Designing a minibinder against a Campylobacter FIST domain-containing protein

Target, the FIST domain-containing protein: MFFNFKNKSSTKKEESKKVLEALYLQENELEEKLKKINIKPKLIIGFASYQLNLAIIGNKIQNSINEQCDIILSSATDLLCNLDSNSNIENSPYKQNIQGISLMLFSEDMIENLCTNKIKLFSNIKDYTERKKLIEKEVLSINVPFEAHCINTLHYLIYDGLSQSESSLLELLYKHNPYPCALVGGGSSGNMDFSGTFIFYNGEILKNQALSLHIQFKPKISF

Starting binder: MRRFEFDFDDDDDDVDFVFDDDDDDDDDDEIRVRRSGDDDEDDIRRFFRRMREYMGDSPDGEVILELIYLLMNQDEFFVRFR

Predicted starting complex, target first:
Amino acid sequence: MFFNFKNKSSTKKEESKKVLEALYLQENELEEKLKKINIKPKLIIGFASYQLNLAIIGNKIQNSINEQCDIILSSATDLLCNLDSNSNIENSPYKQNIQGISLMLFSEDMIENLCTNKIKLFSNIKDYTERKKLIEKEVLSINVPFEAHCINTLHYLIYDGLSQSESSLLELLYKHNPYPCALVGGGSSGNMDFSGTFIFYNGEILKNQALSLHIQFKPKISF
Amino acid sequence: MRRFEFDFDDDDDDVDFVFDDDDDDDDDDEIRVRRSGDDDEDDIRRFFRRMREYMGDSPDGEVILELIYLLMNQDEFFVRFR
């Protein structure tokens, strides 16, 4: 599905500009579909079936696009796909795509500022109180080098679904609330036997960690 | 913090709201969503209609809806508003 801003100041010169693109694809379509995108992406957030190799998928995406784009992928048990990419979310037919890839591509034209912070989750520490203190230090170290505001900044959080630290992480993020912006997040997922859950970040596979991403959007009226 | 819960296994498919009024030092809202593997297309459409009604037609709301759609690939996810 595409975000389309074409109706803003529609009496003027500009044709519709696509700033956000959603792709639902199979691994063998990845390079071809990425060549056809009409945006220059600055951020890609996505999910890939746990049956695929997340590192291979992530590296294929990274090699197909500009090096200045952040790529964040998570493993998933099932994927939903939009069968009609021209419809908005609530009116589109949906189906599951159990071996596919779902990507959301943000144009550089949409993003004012972007930063990421890795957060260790310390699942190897058995003492709950000790683990929580360690996670608290990670949360307090989150650095956003721009002025985040609730009106233009979104906090995206993806965490290792097998870490068993998500409750402590979320509690500490809420308690310390270092940046007053909306938070959207979830856990990576994988095989039902829990043999692996993975997060890909710019060529690196993360385990027992969370990735905190702050996305500040450009004002629409400043096109 | 007010906490909203959406459970696709609910027989009415309504959003379940759980308010936590205990000694909360902020007014943030939280929506937590649980999915089952047998959710059908109509359940998903109703969920997104409810979310749009809650968030309105802002440009930030459209980005959040797209991220929620992406997160629908998970068993559980959350959204917290400031």

Nothing here was measured; all structures and effects on binding are computed predictions.

The first variant changed the binder at four sites: I44->V, E66->R, L67->P and R82->K. In the first helix, I44 had touched target L80 and Y94. In the second, E66 had lain against target L20, I89 and M104, and L67 against M104, L154 and Y156. R82, at the chain's end, had met target C150 and P180. Introducing these changes sharply decreased the predicted affinity. The complex could no longer be modelled with confidence. Proline inside a contact helix is the likeliest cause, since it breaks backbone hydrogen bonding, but it was not tried alone.

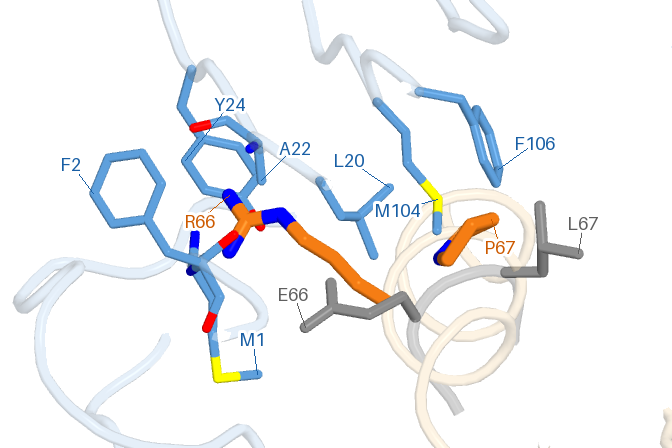
L67->P and E66->R laid onto the earlier design's pose near target L20, M104 and F106, with old side chains gray, new ones orange and target residues blue. Only one of the repeated predictions is pictured each time, with dashes for its possible hydrogen bonds; a bond that most other predictions lack is treated as absent in the text.

E62->D shortened an acid in the second helix that had rested on target F3. Computed binding came out level with the starting design. D62 kept no lasting contact, which suggests that the touch on F3 was worth little.

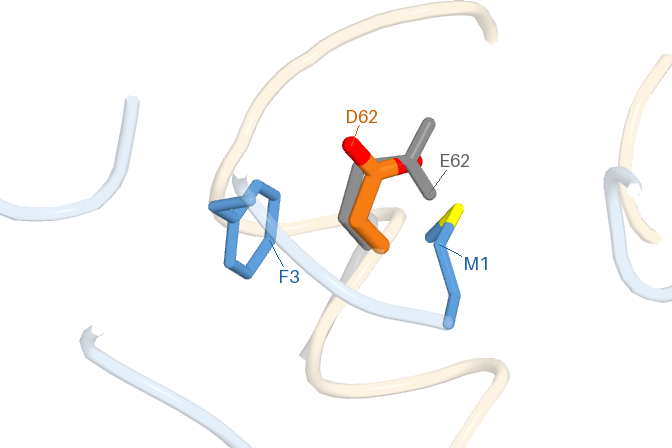
E62->D beside target M1 and F3.

D60->E lengthened an acid early in the same helix, where D60 had only grazed target I151, N152 and F217. The binding outlook was likely neutral. E60 merely brushed I151, so extra reach alone seemed to offer nothing.

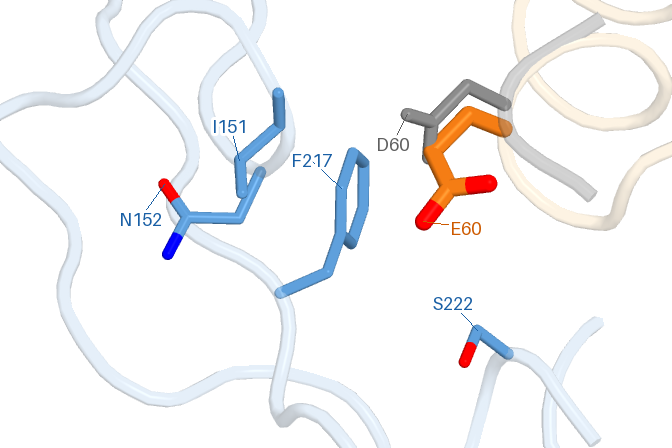
D60->E near target I151, N152 and F217.

D60->L replaced that same loosely placed aspartate with a hydrophobic residue. The variant's predicted affinity rose far above the starting design's, and it became the current lead. L60 settled against target F217, and binder L67 gained contact with target I45. Since glutamate had not helped, the benefit probably came from putting a nonpolar side chain beside the aromatic ring, where a charge is costly to bury.

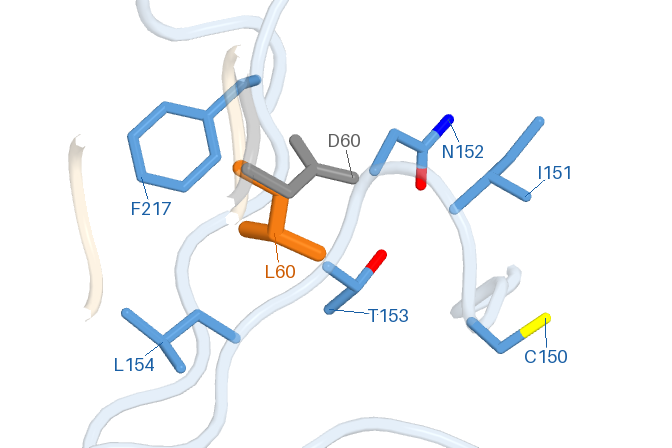
D60->L among target I151, N152, L154 and F217.

R35->K, E66->K and D75->G came next. Loop residue R35 had hydrogen-bonded to target Y94, E66 had touched target M104, and loop residue D75 had skimmed target T77. Introducing the three lowered the predicted affinity. K35 and G75 held no regular contacts, K66 reached target L20 as well as M104, and binder E62 left target F3. The lost hydrogen bond or a floppier glycine loop could have been responsible.

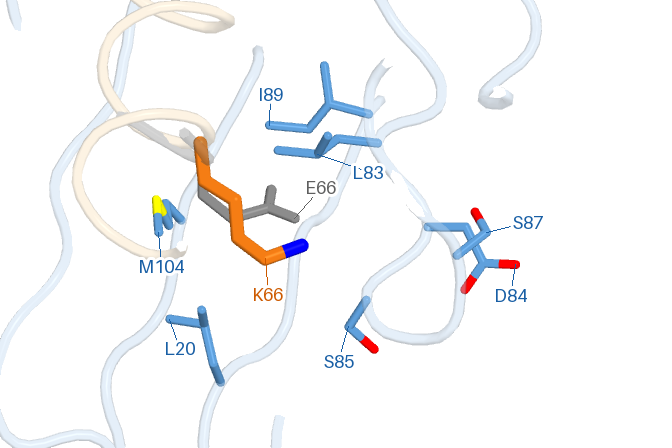
E66->K near target L20, I89 and M104.

Another variant combined E66->K with Y69->F and Q74->L. E66 had touched target M104. Y69, in the second helix, had sat among target Y24, L80, L83 and I89 and hydrogen-bonded to the C81 backbone. Q74, just past the helix, had leaned on target F47 and bonded to S189 and the S75 backbone. Computed binding showed a gain over the current lead, and all three changes were carried forward. K66 touched target L20 and M104, F69 fitted among Y24, L80, C81, N82, I89 and Y94, and L74 covered F47 and G186 to S188. Hydrogen bonds had been traded for nonpolar contact, which may suit these patches better, though the credit could not be divided.

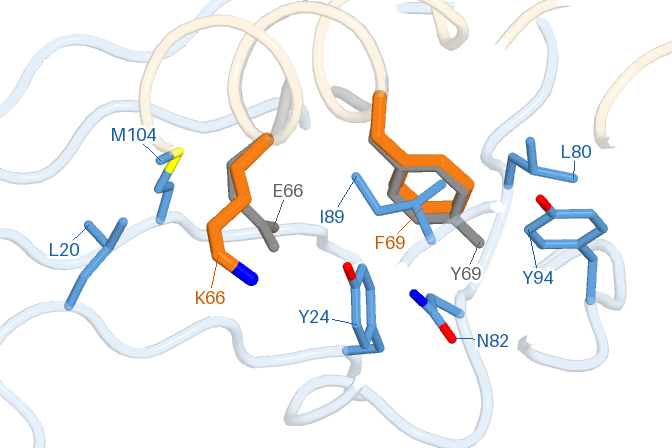
Y69->F and E66->K with target L20, Y24, L80, I89, Y94 and M104.

L74->H replaced the leucine lying on target F47, G186, G187 and S188. The outlook for binding was strongly negative. H74 kept most of those neighbors and added hydrogen bonds to target S189 and the G187 backbone. Those bonds apparently could not pay for moving a polar ring out of water and giving up leucine's fit.

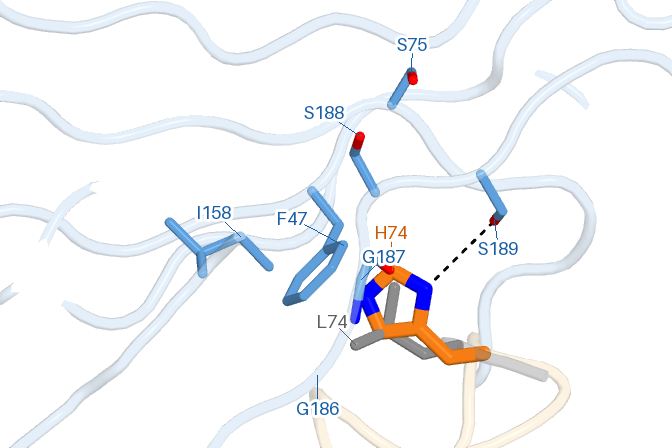
L74->H beside target F47, G187, S188 and S189.

R35->K was then tried alone, with R35 now only glancing off target L80 and Q96. Affinity probably stayed level with the current lead. K35 found no persistent partner, while binder K66 picked up target I89. In this pose the arginine seemed to have had little to lose.

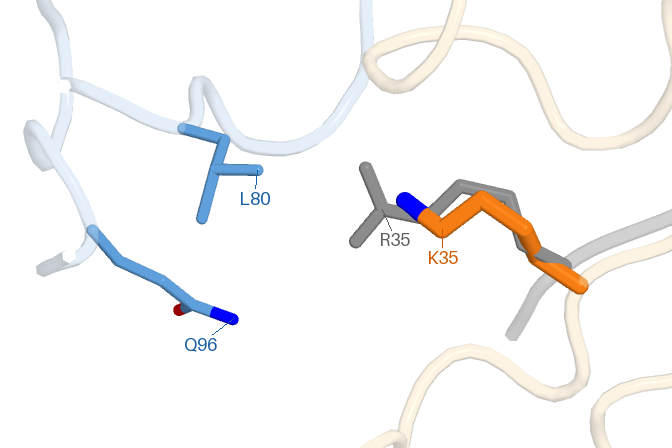
R35->K near target L80 and Q96.

L60->M, L70->I, L71->N and E76->L were made together. L60 had touched target F217. Late in the second helix, L70 had met target I45, F47 and S102, and L71 had met F47, V184 and G185. E76, in the third strand, had grazed target G186 and G187. Introducing the set left the predicted affinity essentially unchanged. M60 spread over target N152, L154 and F217, and I70 over I45, F47, L103 and M104. N71 hydrogen-bonded to target Y156, and L76 formed a backbone bond with G187. However, binder L67 lost target M104 and L154, and binder F69 lost Y24, so gains and losses may have cancelled.

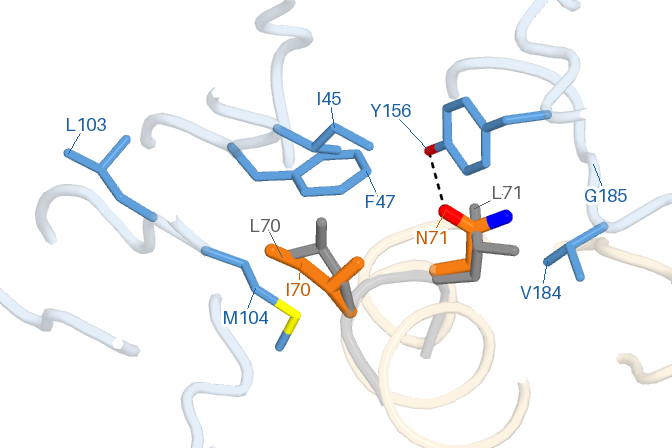
L70->I and L71->N among target I45, F47, M104 and Y156.

The next variant carried F48->L, V63->I, L70->R and L74->Q. F48, in the first helix, had covered target I89 and E90, and V63, in the second, had met F106, F217 and F223. L70 had touched target I45, F47 and S102, and L74 had touched F47 and G186 to S188. Computed binding showed a loss relative to the current lead. L48 kept only E90, while I63 kept all of valine's partners. R70 lay on target F47 and M104 and bonded to Y24, and Q74 bonded to S189 but left F47. Placing two polar side chains around that ring was a plausible cause, as was the smaller residue at 48.

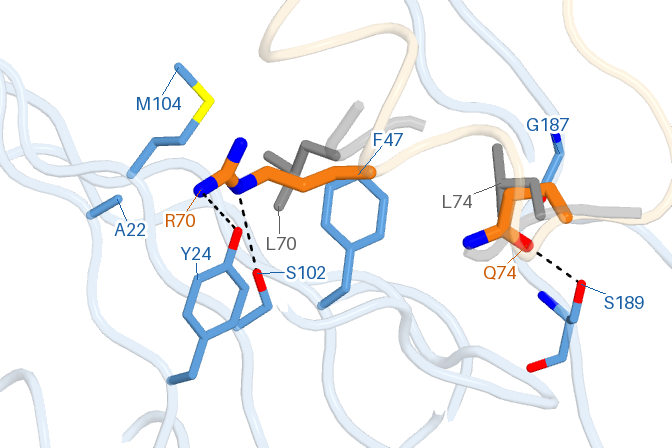
L74->Q and L70->R around target Y24, F47, M104 and S189.

D22->F, V63->I, L65->V and N73->S followed. Loop residue D22 had made no regular contact, V63 had touched target F106, F217 and F223, and L65 had brushed I89. N73, ending the second helix, had rested on target F47 and L79 and bonded to the L80 backbone. The binding outlook was likely positive, and this variant became the current lead. F22 and V65 added no contacts, and I63 exchanged target F106 for M110. S73 kept F47 and L79 while its backbone hydrogen-bonded to target T77 and D78. Elsewhere, binder R35 formed a salt bridge with target D78, and binder M1 reached target Y174. The smaller serine may have let the helix end approach the target loop, although no change was isolated.

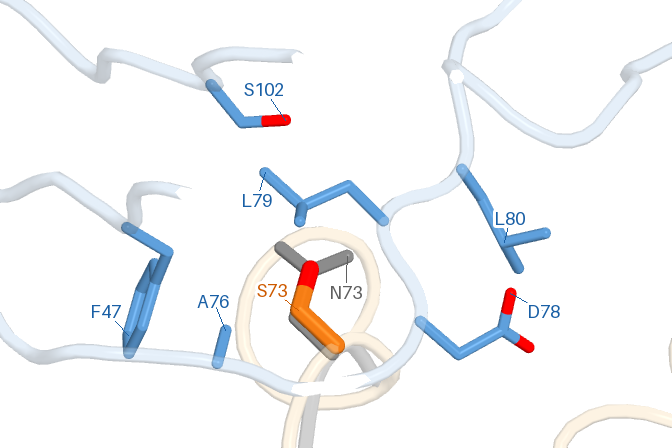
N73->S beside target F47, D78, L79 and L80.

F81->V shrank a third-strand residue that had rested on target A182. The predicted affinity stayed about level with the current lead. V81 no longer held that contact, and binder K66 and L67 lost target I89 and V184, respectively. The ring at this edge of the interface appeared dispensable.

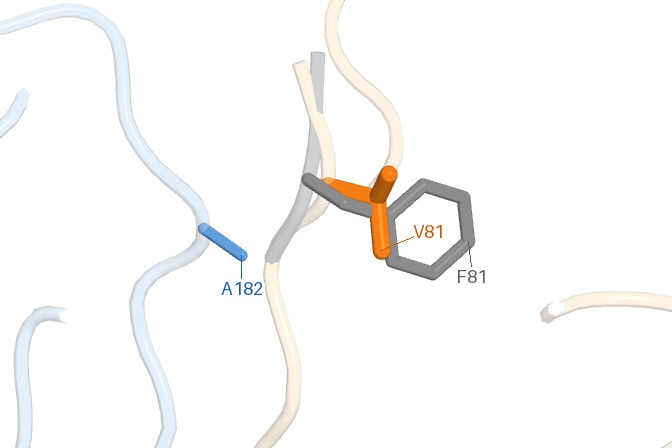
F81->V near target A182.

R32->M, E41->N, F69->Y and L71->Y were combined. R32, in the second strand, had grazed target L170, and E41, in the first helix, had touched Y94. F69 had filled the site lined by target Y24, L80, C81, N82, I89 and Y94, and L71 had met F47 and G185. Introducing them greatly decreased the predicted affinity. M32 had no stable partner, and N41 bonded to the target's Y94 backbone. Y69 bonded to the C81 backbone but lost Y24, I89 and Y94. Y71 left F47 for target Y156 and V184 to G186, bonding to the L157 backbone. Binder R45 also lost its bonds to the target's N91 and S92 backbone. The two larger, hydroxyl-bearing side chains may have unseated the helix.

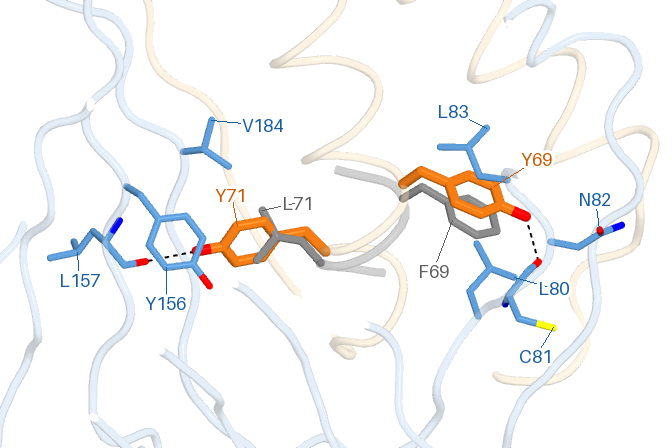
F69->Y and L71->Y with target L80, C81, Y156 and L157.

D28->E and D39->L altered two loop residues without regular contacts, and came with L70->R, where leucine had touched target F47, S102, L103 and M104. Computed binding fell short of the current lead. E28 skimmed target Y174, and L39 touched L80 and made a backbone bond to Q96. R70 kept only F47 and M104, and binder R35 lost its salt bridge to target D78. A charge in the largely nonpolar site at 70 was again a suspect.

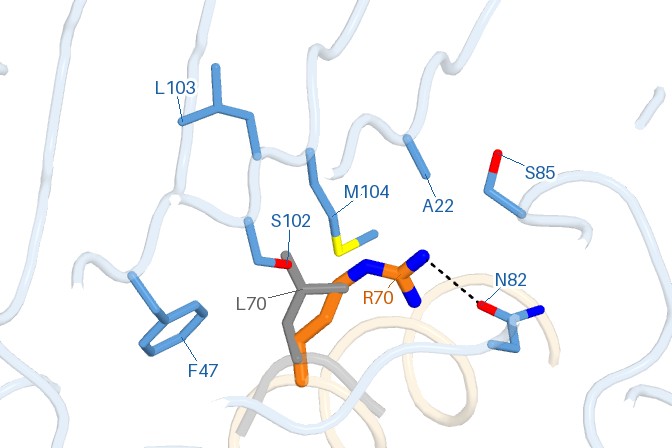
L70->R among target F47, S102, L103 and M104.

D28->E was then made alone, on the same unengaged loop aspartate. The binding outlook was likely neutral. E28 only grazed target N177, and binder D75 lost a contact with target S189. This pointed to D39->L or L70->R as the source of the previous decline.

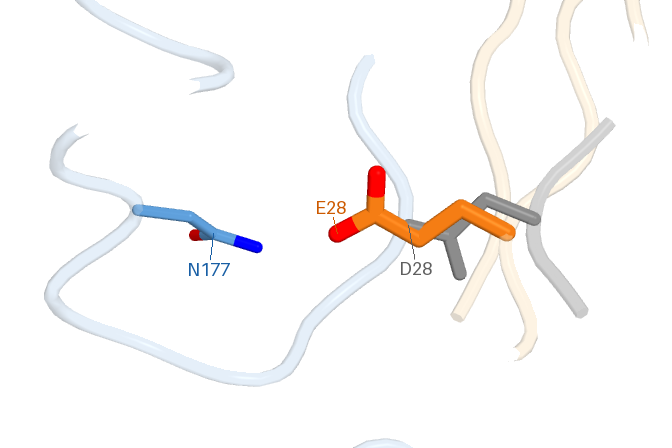
D28->E near target N177.

V18->T, D27->T and R35->K all lay in loops. V18 and D27 had lacked regular contacts, while R35 had paired with target D78. Affinity probably sank below the current lead. Neither threonine engaged the target and K35 kept the salt bridge, so the contacts did not explain the drop.

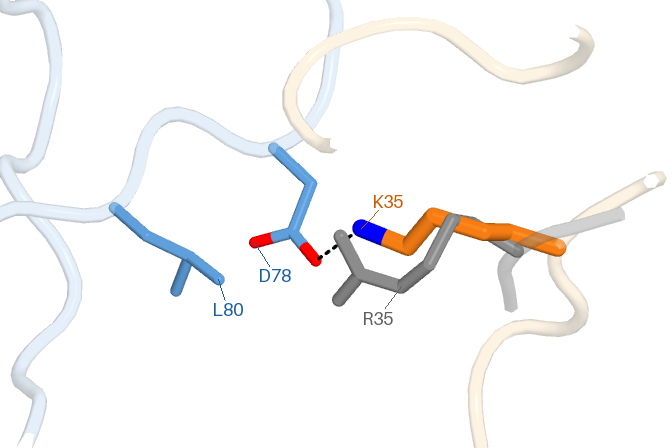
R35->K beside target D78 and L80.

D38->P and E62->N were paired with L70->R. Loop residue D38 had held no contact, E62 had touched target F223, and L70 had met F47, S102, L103 and M104. Introducing the three reduced the predicted affinity. P38 brushed target Q96, N62 lost F223, and R70 again kept only F47 and M104. Binder R35 and G37 lost their bonds to target D78 and Q96, respectively. Proline may have disturbed that loop, but arginine at 70 had now appeared in three declines with different companions.

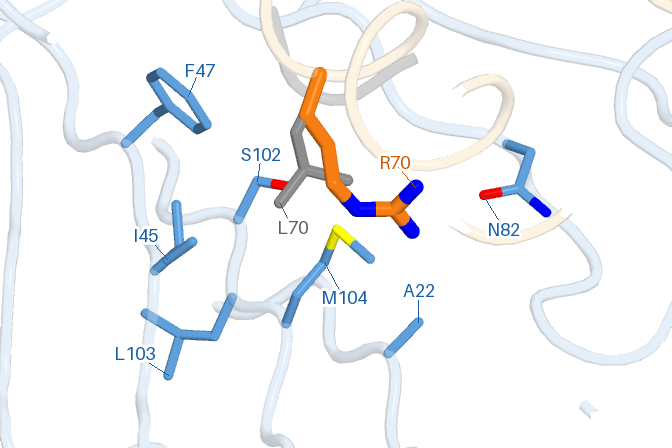
L70->R near target I45, F47, S102 and M104.

M1->R, V18->T, E30->L and L74->N made up another variant. M1 had rested on target Y174, V18 and second-strand E30 had been unengaged, and L74 had covered target F47, A76, G186 and G187. Computed binding showed a loss against the current lead. R1 left Y174, T18 stayed unengaged, and L30 skimmed target L170 and L183. N74 kept F47 and hydrogen-bonded to S189 and the G187 backbone. As with histidine and glutamine, polar bonds seemed a poor substitute for leucine, though the other changes may have contributed.

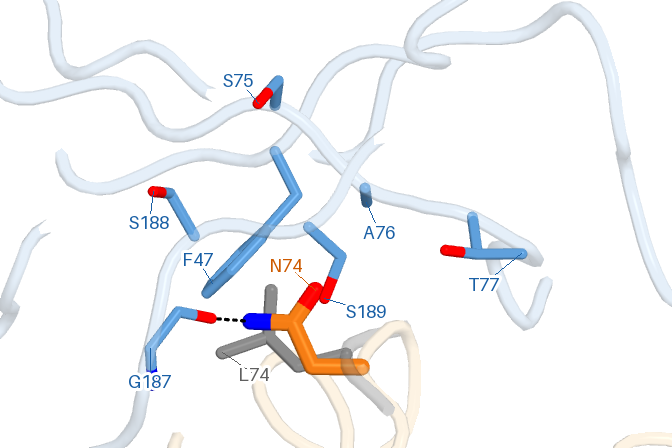
L74->N beside target F47, A76, G187 and S189.

The best design overall carried D22->F, D60->L, V63->I, L65->V, E66->K, Y69->F, N73->S and Q74->L. It was predicted to bind far better than the start, with a confidently modelled interface.

Its sequence: MRRFEFDFDDDDDDVDFVFDDFDDDDDDDEIRVRRSGDDDEDDIRRFFRRMREYMGDSPLGEIIVKLIFLLMSLDEFFVRFR

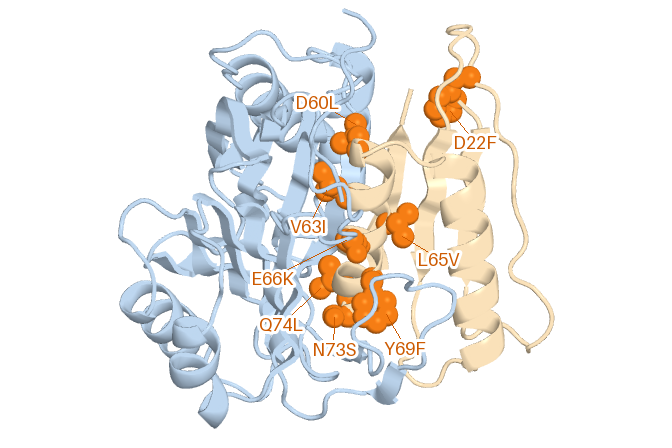
The whole final complex, with the target pale blue, the binder pale orange and side chains that differ from the start as orange spheres.

Against this target, the predictions favored an unbroken second helix with a hydrophobic face. The clearest preferences, each backed by a single change, were leucine over an acid at binder position 60, against target F217, and leucine over histidine at 74, against target F47 and G187. Between them, binder I63 and I64 met target M110, F217, F223, L154 and V184, while L67, L70 and L71 covered I45, F47, M104 and Y156. Phenylalanine at 69, beside target Y24, L80 and Y94, and a small serine at 73 were supported only in combination with other changes.

Two flanking elements completed the modelled interface, though they were less well tested. The binder's third strand paired with the target backbone at L183 and G185 and laid the F78 ring against target L157 and L170. The first helix set F48 on target I89 and offered R45 and R52 to the loop from E90 to S92. Single changes at binder positions 28, 35, 62 and 81 mattered little.

The predictions argued against polar residues at 74 and, less directly, against arginine at 70, proline at 67 and tyrosines together at 69 and 71. Around target F47, they generally favored a snug nonpolar side chain over extra hydrogen bonds.